# Substitutions in a nanobody against a PadR-family regulator

The target is a PadR-family transcriptional regulator from Cyanophyceae: MAQKRKDKPQTEKPVRLSAIDEDILTVLLGREFYGLEILDELNQGRPITLSFGSLYPALNRLEKKGLISWRWGDEVDDSGGARRKYYKVTGLGANTLSGVQQYRSMLAQRSGQGQLAWRLL

The starting nanobody, numbered sequentially along its chain: QVQLQESGGGLVQAGGSLRLSCAASGYSFSVGAYGWYRQAPGKEREFVAAIGLRGHPDYADSVKGRFTISRDNAKNTVYLQMNSLKPEDTAVYYCAALYEDGDRPKEYWGQGTQVTVSS

Predicted structure:
Amino acid sequence: MAQKRKDKPQTEKPVRLSAIDEDILTVLLGREFYGLEILDELNQGRPITLSFGSLYPALNRLEKKGLISWRWGDEVDDSGGARRKYYKVTGLGANTLSGVQQYRSMLAQRSGQGQLAWRLL
Amino acid sequence: QVQLQESGGGLVQAGGSLRLSCAASGYSFSVGAYGWYRQAPGKEREFVAAIGLRGHPDYADSVKGRFTISRDNAKNTVYLQMNSLKPEDTAVYYCAALYEDGDRPKEYWGQGTQVTVSS
């Protein structure tokens, strides 16, 4: 009975995101950035800054999971031929992030209900 | 491709100040991140400071409050203002750059400038 109702293992549940993964996807919502721009955005106000060496594996992992994609940029300044990868979030990436954010909002609503009671008092 | 040339090193008494400069060429300066590292004789190279594309700095604990990194995109130059210098700051200081080149990051290093702090 139970095995028949689980034709696919639960291992196909939504992709898990680390804290750095969530931050990367958030920075890329509606925007395209190359890796150093992503790093710069992440490090604004961050208590412990990330190195590019920590960021690059996360970008690679997110790409392999189909959560971000990239294109080559067009260099307008003739900067010696170096082209940069410009990353953006995919539809899957945005949906995955939205699911995590909805869960975090649900947790905050539980705390907010307590805070609303304090404000009424 | 990227060339980095440090300057401003020298001999200074403890408590003194020096300003290091790193002139960058061979690539668009504004799209790179920069940093300073140092190496004392017989020791491994260690991180001192870094500065991102929009000027957000990061420092080693040993230099926080004494050193200030900055960048001037109009002059293609990175600076390290070193105040309240101590003998333990004696080292060769290297400018480093990080650029994205194709599908991976590339590091570039200058030749270094000697800083000697006497007591």

The target site includes helical residues G35, L36, E37, D40, F52 and Y56, loops around Q44 and T49 and from D77 to R84, and strand residues K85 and Y87. The binder's CDR1 faces the latter loop, CDR2 lies near target D40 and Q44, and CDR3 covers target L36 and F52.

Every structure and effect on binding described here is computed, not measured. Each design modifies the running best, initially the starting nanobody.

## Y27F, L53H and H56N

Binder Y27 rests on target S79 and A82, L53 on Y34, L36, E37 and D40, and H56 on Q44. With these substitutions, predicted binding is weaker. No reliable complex emerges, so the cause cannot be assigned.

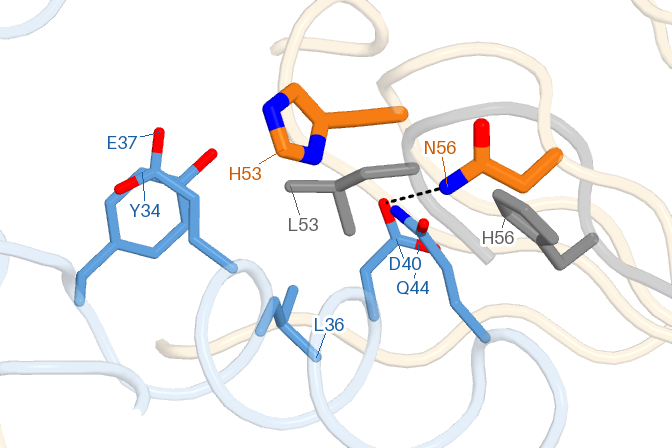
L53H and H56N, with old side chains gray, new ones orange, and target Y34, L36, E37, D40 and Q44 blue. Throughout, dashed lines are the polar contacts of just the one model drawn; a bond that most other predictions lack is treated as absent in the text.

## V31A, D58K and K106L

Binder V31 touches target R84, D58 hydrogen-bonds to target T49, and K106 has no steady partner. The score is essentially unchanged, and the starting design stays. All the new side chains only graze the target, and small gains and losses elsewhere may cancel.

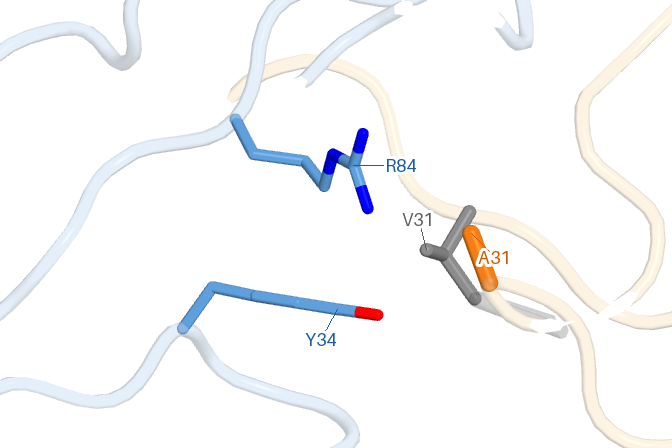
V31A beside target Y34 and R84.

## D101E

In CDR3, D101 lies against target A82. The design is predicted to bind more tightly and becomes the running best. Glutamate keeps that contact, while binder S28 gains packing and a backbone hydrogen bond with target G80. The longer side chain may let the neighboring loops settle together.

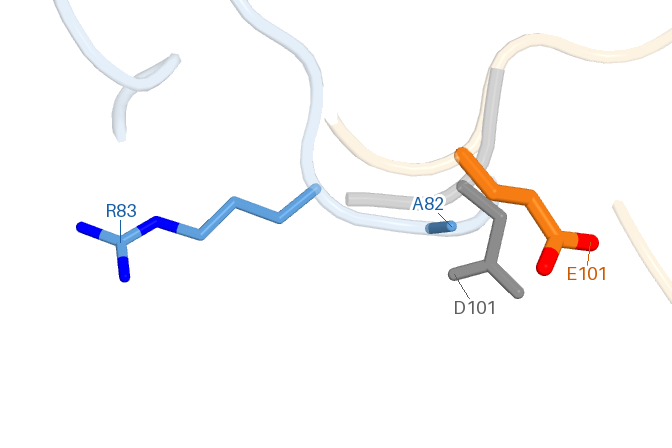
D101E beside target A82 and R83.

## Y99V

CDR3 residue Y99 only brushes target L36. Predicted binding is far weaker with valine, and the binder cannot be placed reliably. So light a contact does not explain this; the aromatic ring may instead support CDR3's shape.

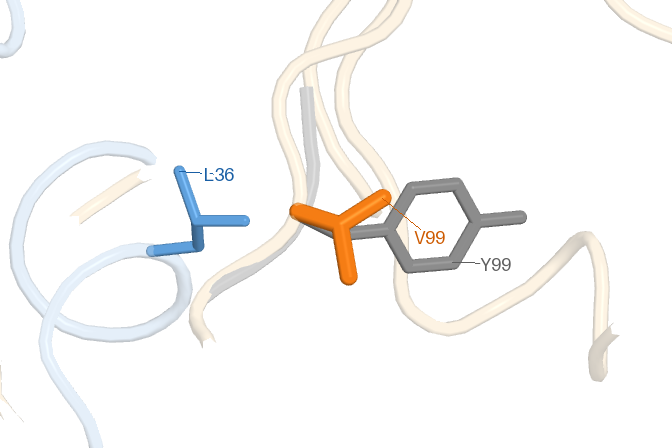
Y99V beside target L36.

## H56Y

In CDR2, H56 hydrogen-bonds to the target N43 backbone and rests on Q44. Tyrosine is about equal by the score and is not kept. It retains only the Q44 contact, suggesting that the hydrogen bond is dispensable or offset by the larger ring.

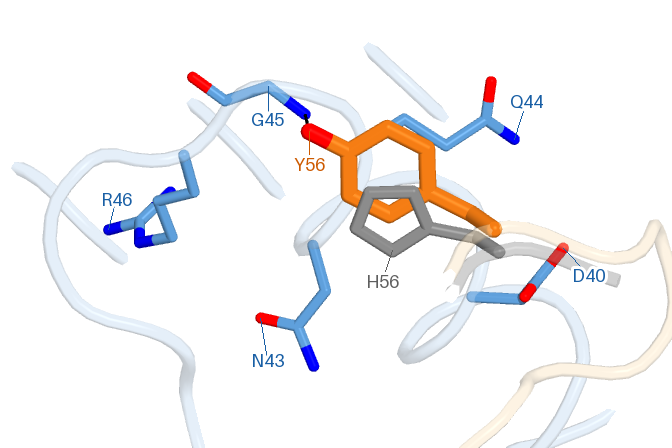
H56Y near target N43, Q44 and G45.

## H56F, D58N and E101D

Binder H56 contacts target N43 and Q44, D58 bonds to T49, and E101 touches A82. This combination is expected to hurt. The hydrogen bonds to N43 and T49 disappear, as does binder S28's hold on target G80. Undoing D101E plausibly contributes, though the other substitutions may too.

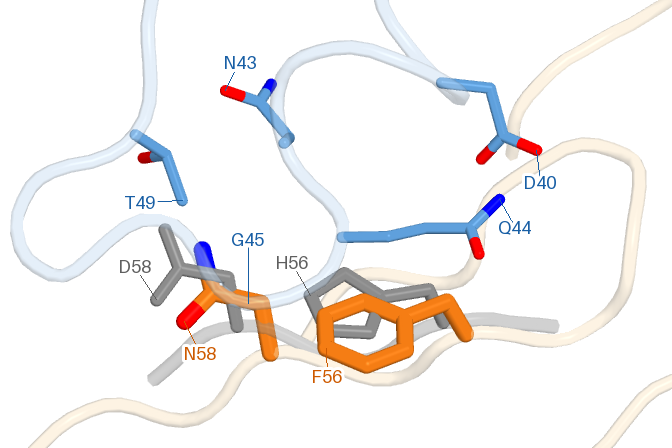
H56F and D58N near target N43, Q44 and T49.

## Y27N

In the running best, CDR1 residue Y27 lies against target G81. The design is predicted to bind more weakly. Asparagine finds no lasting contact, and binder S28 loses target G80. A broad ring probably suits the exposed backbone of this glycine-rich loop better.

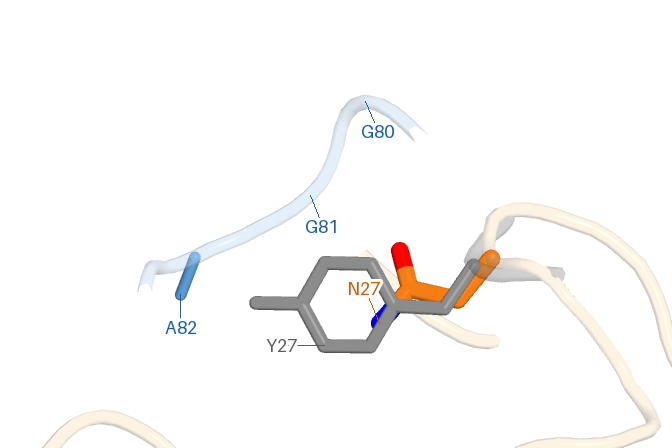
Y27N beside target G80, G81 and A82.

## Y27H

Histidine now replaces the same tyrosine over target G81. The result is inferior by the score. The smaller ring still reaches G81, but binder S28 again loses target G80, so tyrosine may help position its neighbor.

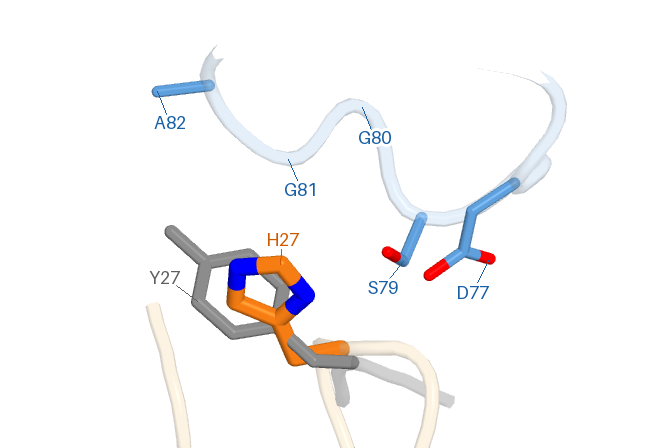
Y27H near target D77 and S79 through A82.

## D58K

CDR2 residue D58 touches and hydrogen-bonds to target T49. Predicted binding is stronger with lysine, which joins E101 in the running best. It only skims target N43 and T49, so contacts do not explain the gain. Positive charge may suit the acidic surface around target D40 and E41, an effect perhaps masked in the earlier combination with V31A and K106L.

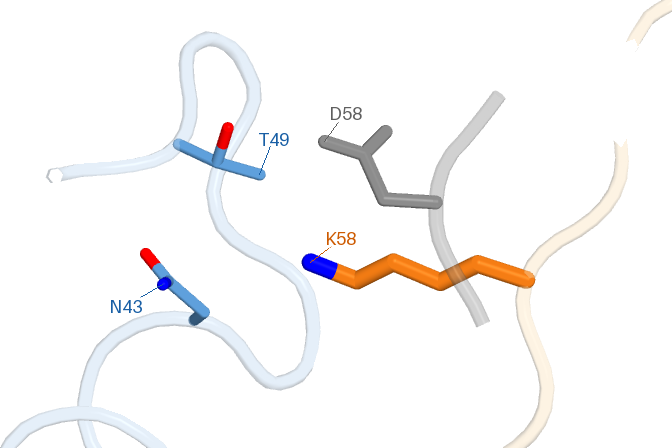
D58K beside target N43 and T49.

## S28L, H56Y and R104Y

Binder S28 bonds to the target G80 backbone, H56 now bonds to Q44, and R104 grazes target Y56. The design is far inferior by the score and yields no dependable complex. H56Y alone was neutral earlier, which casts suspicion on the other substitutions without separating them.

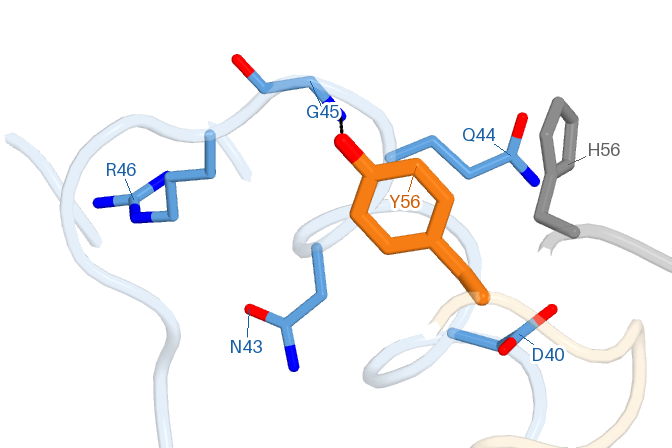
H56Y near target D40 and N43 through R46.

## V31A, H56Y and D103N

Binder V31 touches target R84 and bonds through its backbone to Y34. Binder H56 bonds to target Q44, and D103 forms a salt bridge with K85. Together the substitutions are expected to help, and all are carried forward.

A31 makes only glancing contacts, while binder Y56 and N103 stay against Q44 and K85 without the polar bonds. Binder E100 gains a backbone hydrogen bond to target R84 as G102 loses its bond to R83. CDR3 may be seated better, but no single substitution can take the credit.

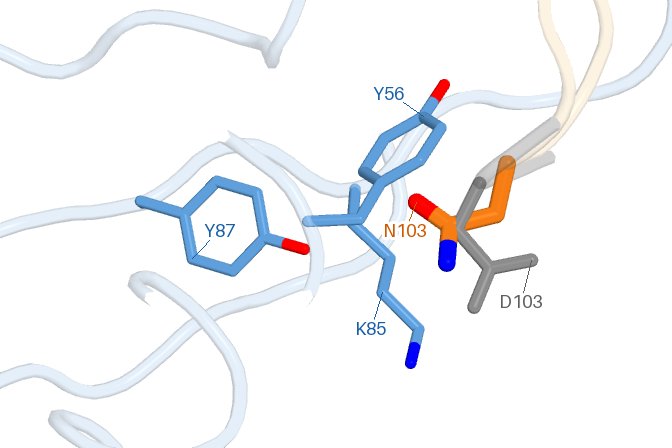
D103N near target Y56, K85 and Y87.

## E101G

Binder E101 now makes only light contact with target A82. With glycine, the design is predicted to bind much more weakly. Binder G102 regains target R83, but E100 loses its bonds to G35 and R84, and N103 leaves K85. Glycine's flexibility may unsettle CDR3 in this background.

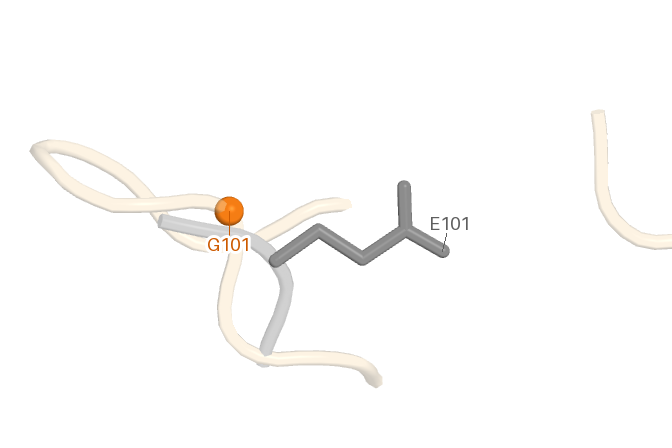
E101G, with no target residue close enough to be drawn.

## E100D

Binder E100 hydrogen-bonds to the backbone of target G35 and L36, to target Y56 and, through its own backbone, to R84. It also lies against target Y34 and F52. Shortening it is expected to hurt. Aspartate keeps the G35 and L36 bonds but loses F52, Y56 and R84. Either carboxylate suits the free backbone NH groups at a helix start, but apparently only glutamate spans the whole pocket.

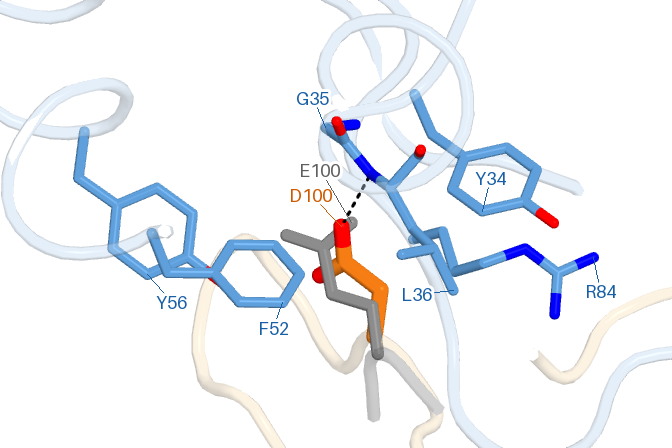
E100D among target Y34, G35, L36, F52, Y56 and R84.

## L98W, E100I and P105T

Binder L98 and P105 rest on target F52, P105 also meets target Y56, and E100 holds the helix start. Predicted binding is far weaker, with no trustworthy placement. Isoleucine cannot make glutamate's side-chain hydrogen bonds, a likely cost, although tryptophan's bulk or the loss of rigid proline could also matter.

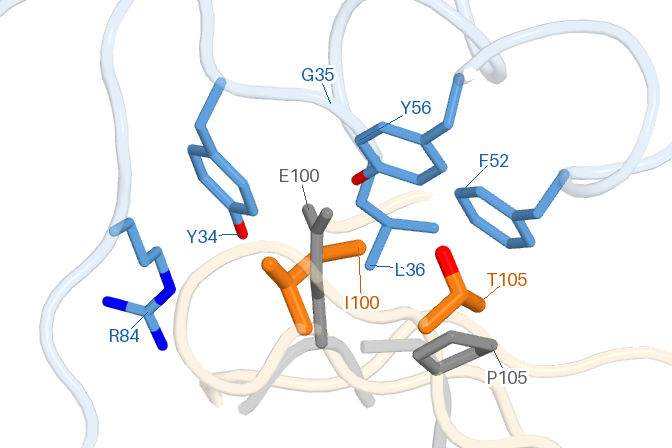
E100I and P105T near target G35, L36, F52 and Y56.

## E101G and K106L

Binder E101 brushes target A82, while K106 lacks a stable contact. The pair is superior by the score and becomes the running best. L106 settles on target S79, Y99 meets D78, and G102 bonds to R83 again. Binder N103 shifts from target K85 to target Y56.

Because E101G alone fared badly in the same background, K106L makes the difference. Leucine may anchor the loop so that glycine's flexibility becomes tolerable or useful.

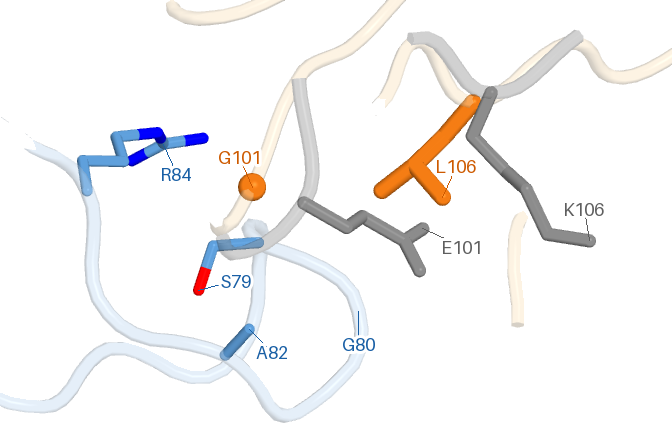
E101G and K106L near target S79, G80, A82 and R84.

## N103D

Binder N103 lies against target Y56 and hydrogen-bonds to Y87. Restoring aspartate is expected to hurt greatly, and no convincing complex results. Earlier designs accommodated aspartate beside target K85; the shifted loop may now favor a neutral amide between the tyrosines.

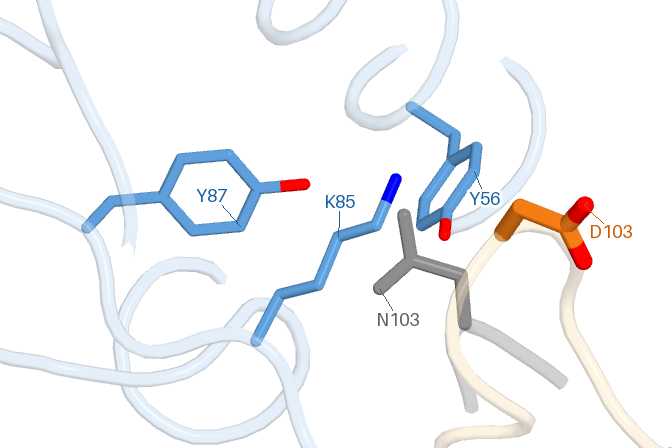
N103D near target Y56, K85 and Y87.

## The final design and what the target favors

The overall best carries V31A, H56Y, D58K, D101G, D103N and K106L, and is predicted to bind far more tightly than the start.

Its sequence: QVQLQESGGGLVQAGGSLRLSCAASGYSFSAGAYGWYRQAPGKEREFVAAIGLRGYPKYADSVKGRFTISRDNAKNTVYLQMNSLKPEDTAVYYCAALYEGGNRPLEYWGQGTQVTVSS

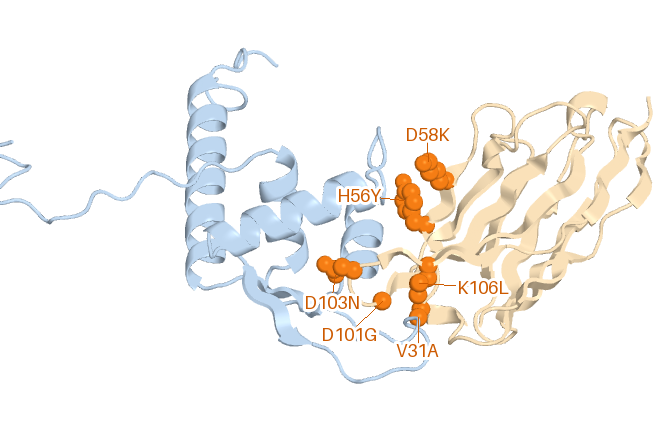
The final complex, with the target pale blue, the binder pale orange and side chains that differ from the start as orange spheres.

The predictions favor a CDR3 built around glutamate at 100, long enough to bridge the target's G35–L36 backbone and Y56. Nonpolar L98 and P105 cover target F52, and tyrosine is preferred at 99. Glycine at 101 is favored only alongside leucine at 106, and that loop prefers asparagine at 103.

In CDR1, the predictions favor tyrosine at 27 against the target's glycine-rich loop. In CDR2, they retain L53 on the target helix, accept histidine or tyrosine at 56 beside target Q44, and lean toward lysine at 58 near target T49. They argue against shrinking binder Y27, Y99 or E100, and against assuming that a residue suited to one CDR3 background suits another.